Target, a YbaB/EbfC family nucleoid-associated protein from Phycisphaerales: MLDSLKMAGTLAGLMKNKEGLKKAGERVKHRLSEIRVVGQAGAGAVRVTVDGKMHVHAVELMPALATHLTSDPAGRAMAESLIAEATNDAIGKAQVLAQKEIQKEAEALGLPAIPGLEGLLGS

Starting binder, a nanobody numbered sequentially along its chain: QVQLQESGGGLVQAGGSLRLSCTVSGRTGEAYEDGWFRQAAGKGREFVAAMLSLLGLTYHTDSVKGRFTISKDSAKNTMYLQMNSLKPEDTAVYYCAHRELSPRPGPREPKYNWGQGTQVTVSS

Here is the predicted structure of the unmutated complex.
């Protein structure tokens, strides 16, 4: 009986805090858009910058690598492989930071972990 | 199938030098990365240095920059790691590594072919 009443009170509190949860979500989305993460491959031969919402802001190639893009098929294959690797490195790093930001916001609100919120913000 | 054979490891005093060699055979393409990784006892394998096949571009992790130099002799199909000013922290099993650079399908993690490793021990 008492545990059922505490659960009902907790659910009612969460329903009354819908505006607070909406505002928290907007704060998280804003902070994620401010994050800049650099992924790289070939120790910097390719660098890709993304934000916490997985938007790509920059792709940078070393000049020597860029020269090979048009000169031969093997050089192009190398450049394409390194671009993909750097992009995946950037995305992986951004996903970790995004998860940490979401968790920090949930803890600041005194809420349990918010399952599935990572998927709603992207993957 | 790509085969890698390391040599040149051993025991050396701090401040000394060693040169590791890696013979690579069976490459299937011209776009590849050859390099060196190391694994200290109780730790994961970490990147040391690499060379891209077409660019002559070499790069090194920060802790070895200026002390280690990667190079190759294409006529012998051999890659080298010249290790100078060795420190006890450089003690590890050193692995040479090879991977093909292909965009299809792009893996999230590179897959390397590995040598068997050669022990480098730096005494104080």
């Amino acid at each position: 009986m008492l545990d059922s009443l505490k659960m009902a009170g907790t659910l009612a509190g969460l329903m009354k805090n819908k505006e607070g949860l909406k505002k928290a979500g907007e704060r998280v989305k804003h902070r994620l858009s401010e994050i800049r993460v650099v992924g790289q491959a070939g120790a910097g031969a390719v660098r890709v910058t993304v934000d916490g919402k997985m938007h790509v802001h920059a792709v940078e190639l070393m000049p020597a690598l860029a020269t090979h893009l048009t000169s031969d098929p093997a050089g192009r294959a190398m450049a394409e492989s390194l671009i993909a690797e750097a992009t995946n490195d950037a995305i992986g790093k951004a996903q970790v930071l995004a998860q940490k930001e979401i968790q920090k916001e949930a803890e600041a609100l005194g809420l349990p972990a918010i399952p599935g919120l990572e998927g709603l913000l992207g993957s | 199938q790509v085969q890698l054979q390391e040599s040149g490891g051993g025991l050396v005093q701090a401040g000394g030098s060693l040169r590791l060699s890696c013979t690579v055979s069976g490459r299937t393409g011209e776009a590849y990365e050859d390099g060196w990784f190391r694994q200290a006892a109780g730790k994961g394998r970490e990147f040391v240095a690499a060379m891209l096949s077409l660019l002559g571009l070499t790069y090194h992790t920060d802790s070895v920059k200026g002390r280690f130099t990667i190079s190759k002799d294409s006529a012998k199909n051999t890659m080298y790691l010249q290790m100078n000013s060795l420190k006890p922290e450089d003690t590890a099993v050193y692995y040479c590594a090879h991977r093909e650079l292909s965009p299809r399908p792009g893996p999230r993690e590179p897959k390397y072919n590995w040598g068997q490793g050669t022990q480098v021990t730096v005494s104080s």

The site was mostly helical. The binder's CDR1 and CDR2 lay against a nonpolar patch of target Ala64, Leu65, His68, Ala74 and Met78, with CDR2 also reaching Gly42, Ala43 and Met62. CDR3 met target Ala77, Met78 and Glu80, and its Arg99 formed a salt bridge with Glu85. All structures and effects here were computed, and none was measured experimentally.

The first mutant was L55F+Y59F, in CDR2. Binder Leu55 had rested against target Ala64, Leu65, His68 and Met78, and Tyr59 against Gly42 and Ala43. The pair was predicted to be deleterious, and no reliable binding mode emerged. A rigid ring may have fitted poorly at 55, but the changes were not separated.

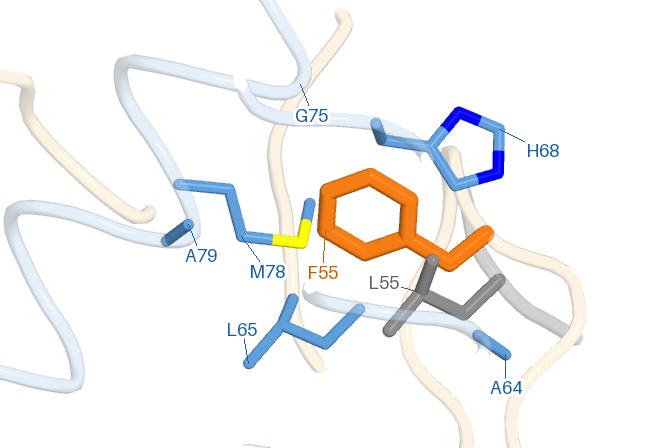
L55F near target Ala64, Leu65, His68 and Met78, with the old side chain gray, the new one orange and target residues blue. Throughout, dashed lines are the polar contacts of just the one model drawn; a bond that most other predictions lack is treated as absent in the text.

S102I replaced a CDR3 serine that only grazed target Ser81. It was neutral in the prediction and was not kept. Isoleucine brushed Ala77 and Ser81, apparently burying too little surface to matter.

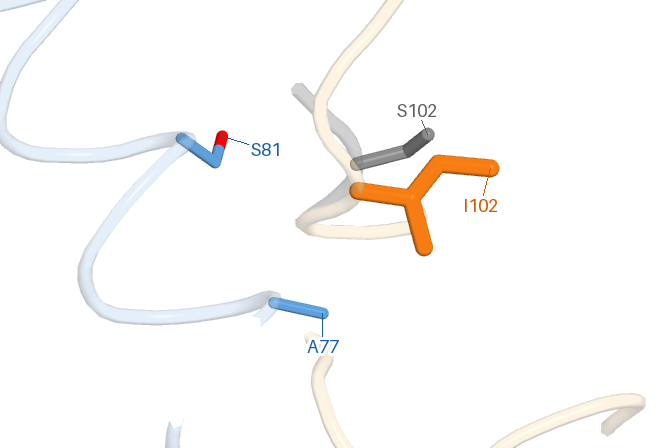
S102I with target Ala77 and Ser81.

In L57F+P103E, binder Leu57 had touched target Met62, and Pro103 had lain against Ala77 and Glu80. The mutant underperformed in silico and could not be placed with confidence. A new carboxylate near target Glu80 could have been repelled, though the phenylalanine may also have contributed.

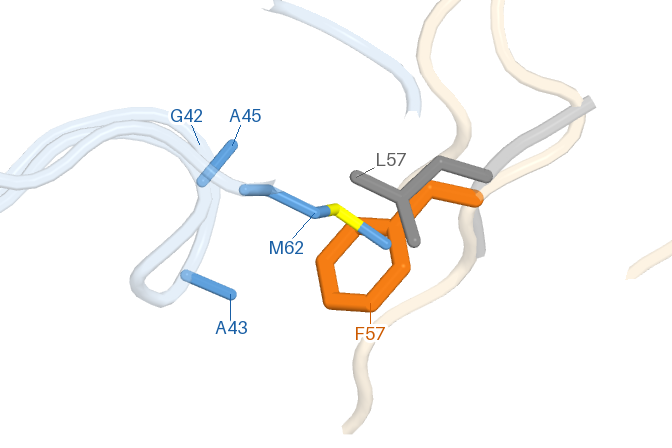
L57F with target Gly42, Ala43, Ala45 and Met62.

L57H+S102R changed the leucine beside target Met62 and the serine at the edge of Ser81. It came out ahead in the prediction and became the current lead. Binder His57 kept the Met62 contact and hydrogen-bonded to the backbone of target Gly42, while the backbone of Arg102 bonded to Ser81. Histidine plausibly suited a spot offering both a nonpolar side chain and exposed backbone, although this mutant could not apportion the credit.

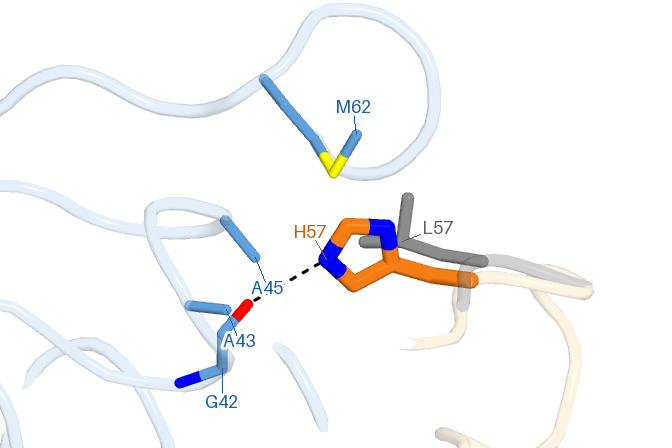
L57H with target Gly42, Ala43, Ala45 and Met62.

R108N+E109P altered CDR3 residues that had no persistent contact with the target. The pair was predicted to be beneficial and was carried forward. Asn108 remained uninvolved, but Pro109 settled against target Glu85, and the backbone of binder Pro107 gained a hydrogen bond to Asn88. Proline may have stiffened the loop, and losing a negative charge near Glu85 may have helped.

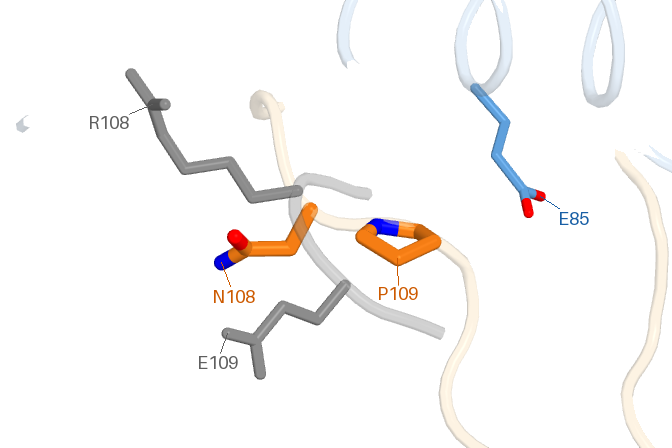
R108N+E109P with target Glu85.

L101T changed the CDR3 leucine lying against target Met78 and Leu82. This mutant fell far behind the current lead in the prediction, with no dependable docking. Threonine, shorter and more polar, probably could not cover those hydrophobic side chains.

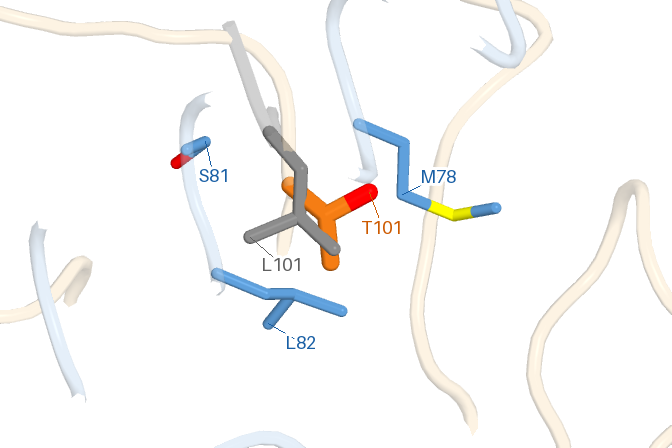
L101T with target Met78, Ser81 and Leu82.

Next came S53Y, at a CDR2 serine in marginal contact with target Met78. It underperformed in silico. Tyrosine made the same marginal contact, so the contacts did not explain the loss.

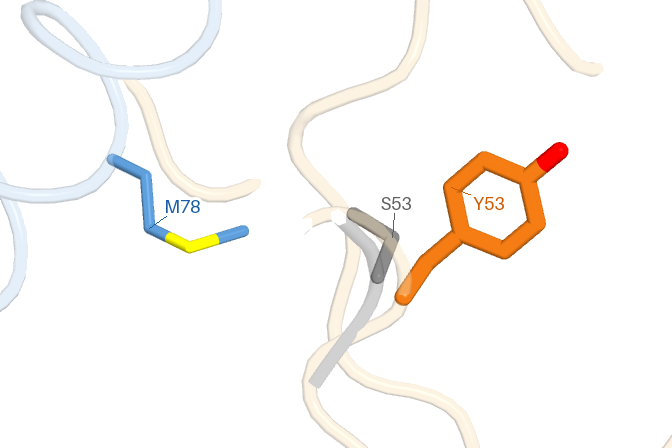
S53Y with target Met78.

P110V replaced a CDR3 proline that skimmed target Ser81 and Glu85. The change was predicted to be deleterious. Valine still grazed Glu85, but binder Pro107 lost its bond to Asn88 and Pro109 lost its contact with Glu85. Pro110 therefore seemed to shape the loop so that its neighbors could reach the target.

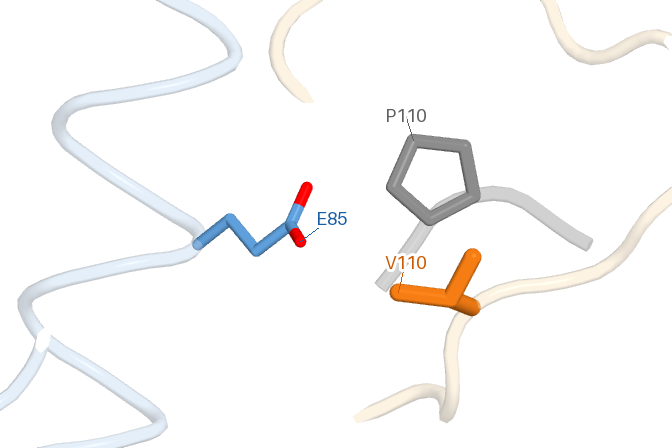
P110V with target Glu85, the old binder laid onto the new pose.

In L52V+P103Q, binder Leu52 had leaned on target Met78, and Pro103 on Ala77 and Glu80. The mutant came out far behind in the prediction, and its position on the target was uncertain. Valine may have been too short to reach Met78, or glutamine may have loosened CDR3.

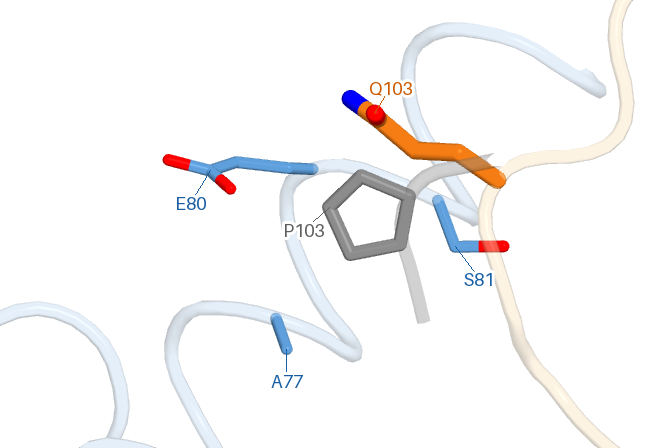
P103Q with target Ala77, Glu80 and Ser81.

A31I enlarged the CDR1 alanine that sat against target Ala74 and Met78. It was predicted to be strongly deleterious, and no convincing complex formed. The space against this helix probably had little room beyond a methyl group.

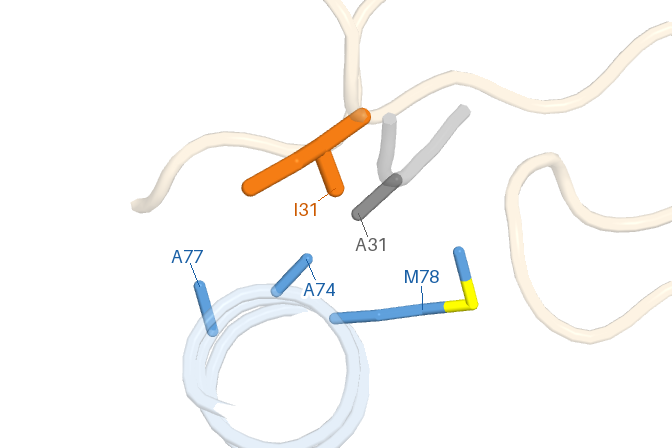
A31I with target Ala74, Ala77 and Met78.

Y59G removed the CDR2 ring that lay over target Gly42 and Ala43. The mutant outperformed the current lead in silico and replaced it. Gly59 itself hardly reached Ala43, but binder Leu52 now met Gly42, and His57 gained a hydrogen bond to the Ala43 backbone and contact with Ala45. Removing the tyrosine apparently let its neighbors draw closer to the target loop.

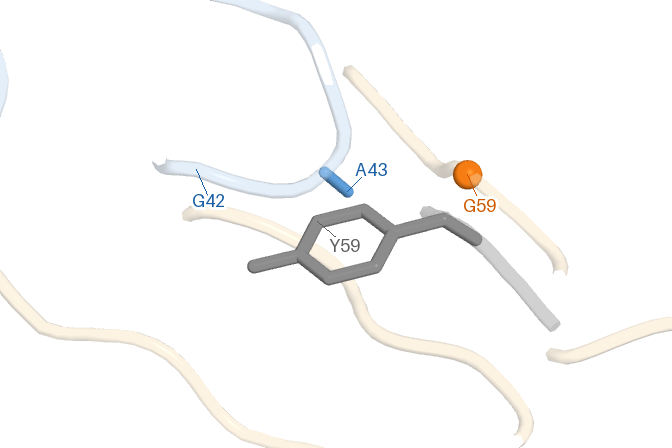
Y59G with target Gly42 and Ala43.

L52R+L54V changed both leucines at once. Binder Leu52 had touched target Gly42, Met78 and Leu82, while Leu54 had touched Ala74 and Met78 and bonded through its backbone to His68. The prediction put the mutant far behind, without a trustworthy arrangement of the chains. Burying a charge at 52 was a likely cost, and shortening residue 54 could have added to it.

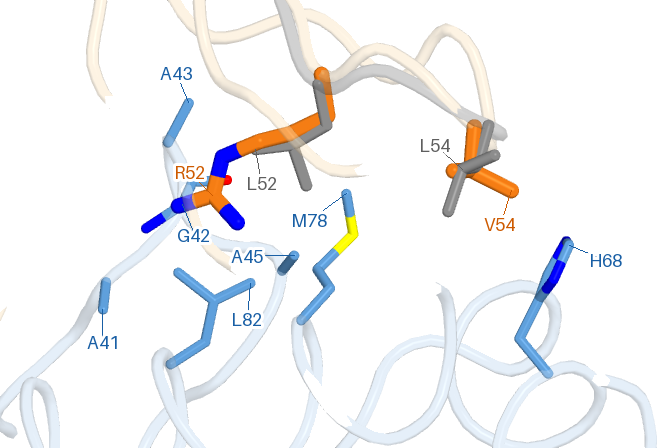
L52R+L54V laid onto the earlier design's pose, with target Gly42, His68, Met78 and Leu82 among the residues drawn.

In G59D+L101G, binder Gly59 had been just within reach of target Ala43, and Leu101 had covered Met78 and Leu82. The pair underperformed severely in silico and gave no reliable binding mode. Losing the leucine fitted the earlier L101T result, although aspartate might also have crowded the target loop.

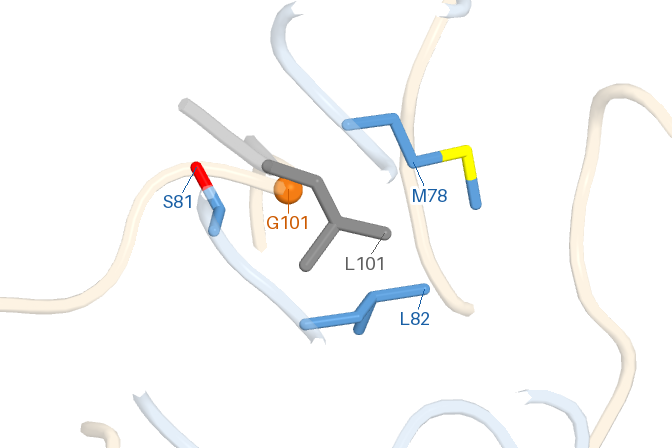
L101G with target Met78, Ser81 and Leu82.

H57L restored the original leucine in place of a histidine that bonded to the backbone of target Gly42 and Ala43 and touched Ala43, Ala45 and Met62. The change was predicted to be strongly deleterious. Leucine retained only Met62, binder Leu52 lost Met78, and binder Glu30 came close to the like-charged target Asp72. This single change showed that histidine mattered in the current lead, probably because its hydrogen bonds held CDR2 in position.

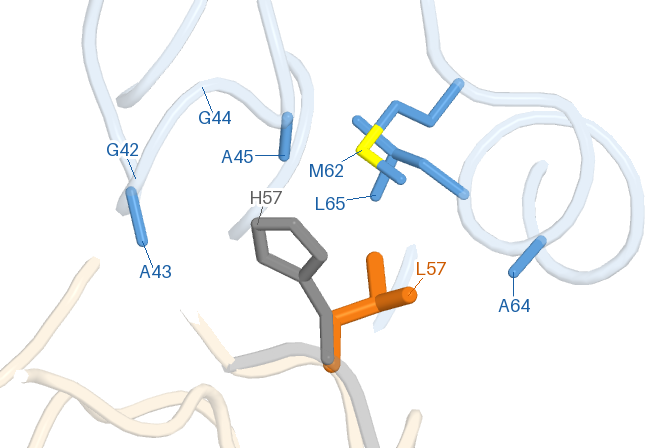
H57L with target Gly42, Ala43, Ala45, Met62 and nearby residues.

L52N+G59Y altered the leucine against target Gly42, Met78 and Leu82 and the glycine beside Ala43. It came out far behind in the prediction and could not be docked confidently. Asparagine put a polar group on a nonpolar patch, and the returning tyrosine presumably undid the closer fit; their shares were unresolved.

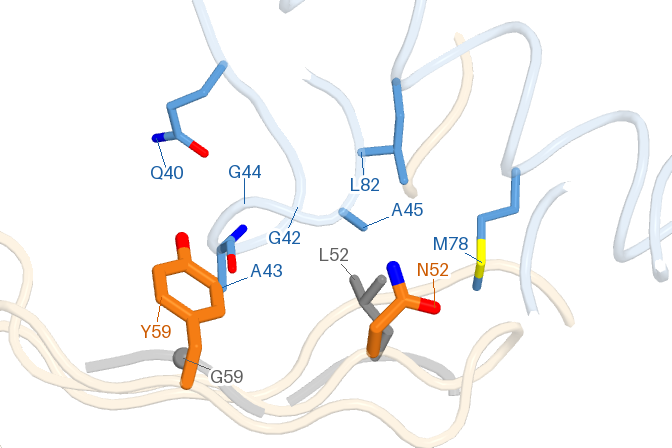
L52N+G59Y laid onto the earlier design's pose, with target Gly42, Ala43, Met78 and Leu82 among the residues drawn.

In H57L+R102P, binder His57 had bonded to the target loop at Gly42 and Ala43, and the Arg102 backbone to Ser81. The mutant underperformed by a wide margin in silico, with no credible placement. H57L alone had already been costly, so any further harm from proline, which lacks a backbone NH, was uncertain.

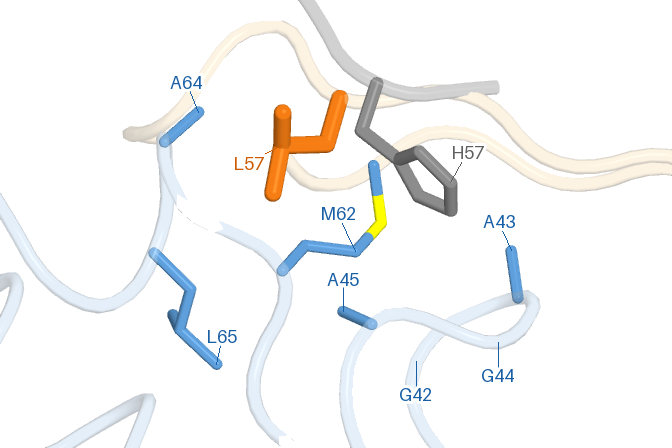
H57L with target Gly42, Ala43, Gly44, Ala45, Met62, Ala64 and Leu65.

A31W replaced the CDR1 alanine, which in the current lead touched target Met78. It was predicted to be highly deleterious. Tryptophan reached His68, Gly75 and Met78, but binder Leu52 lost Met78 and Leu82, and Leu54 lost Ala74. As with isoleucine, bulk seemed not to fit, and here it appeared to pry CDR2 away.

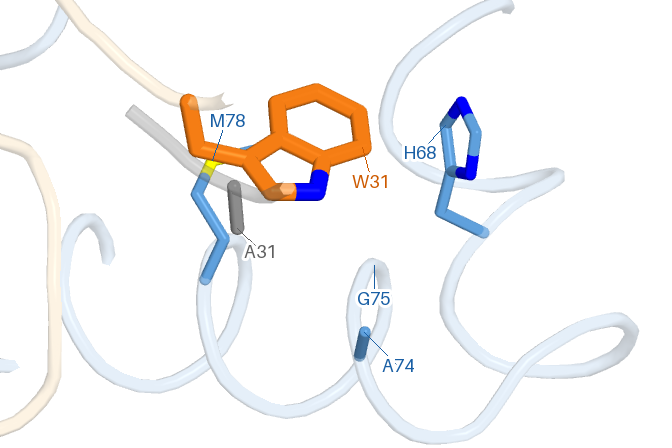
A31W with target His68, Ala74, Gly75 and Met78.

G29F added a side chain at a CDR1 position with no lasting target contact. The mutant came out ahead in the prediction and was kept. Phe29 lay against target Ala77, and binder Leu101 gained a backbone-to-backbone hydrogen bond with Met78, although Leu52 lost Leu82. The ring probably covered free helix surface at the rim, where there was room for it.

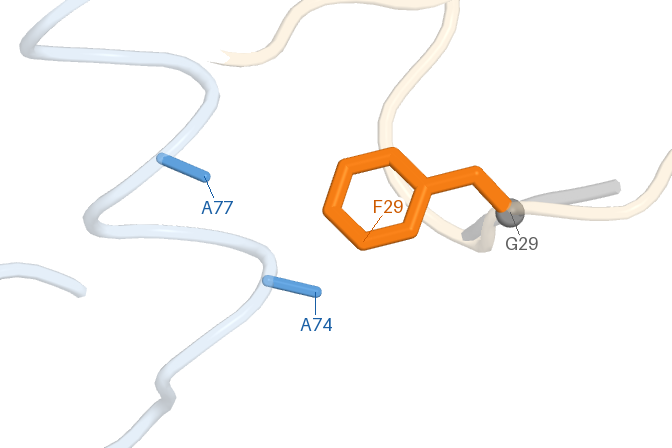
G29F with target Ala74 and Ala77.

The best design was G29F+L57H+Y59G+S102R+R108N+E109P. It far outperformed the start in silico, and its modelled interface was moderately confident.

Final sequence: QVQLQESGGGLVQAGGSLRLSCTVSGRTFEAYEDGWFRQAAGKGREFVAAMLSLLGHTGHTDSVKGRFTISKDSAKNTMYLQMNSLKPEDTAVYYCAHRELRPRPGPNPPKYNWGQGTQVTVSS

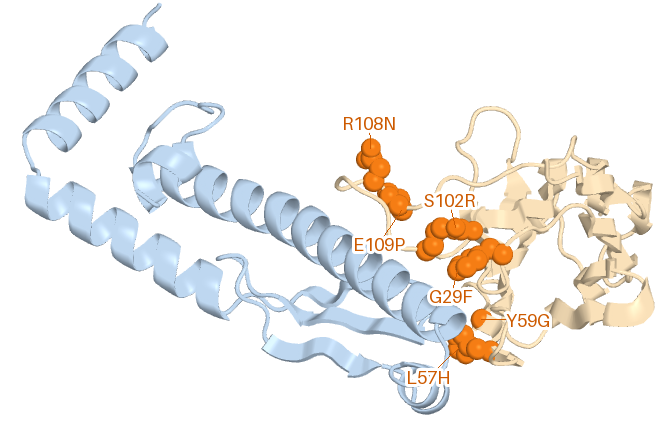
The final complex, target pale blue and binder pale orange, with side chains that differ from the start as orange spheres.

Overall, the predictions favored a hydrophobic cluster around target Met78, made of binder Leu52, Leu54, Leu55 and Leu101, with a small alanine at 31. The evidence was direct for 31 and 101, while the other leucines were changed only in pairs with another change. At the target's Gly42–Ala43 loop, they favored a hydrogen-bonding histidine at binder 57 and glycine at 59 to make room. An aromatic ring at binder 29 suited target Ala77. Along the polar stretch from target Glu80 to Asn88, the best design kept the Arg99 salt bridge to Glu85, never itself varied, and a proline-rich CDR3, in which Pro110 appeared to support the contacts of Pro107 and Pro109. The predictions disfavored bulk at binder 31, tyrosine at 53, shorter or polar replacements in the leucine cluster, leucine at 57 and loss of Pro110.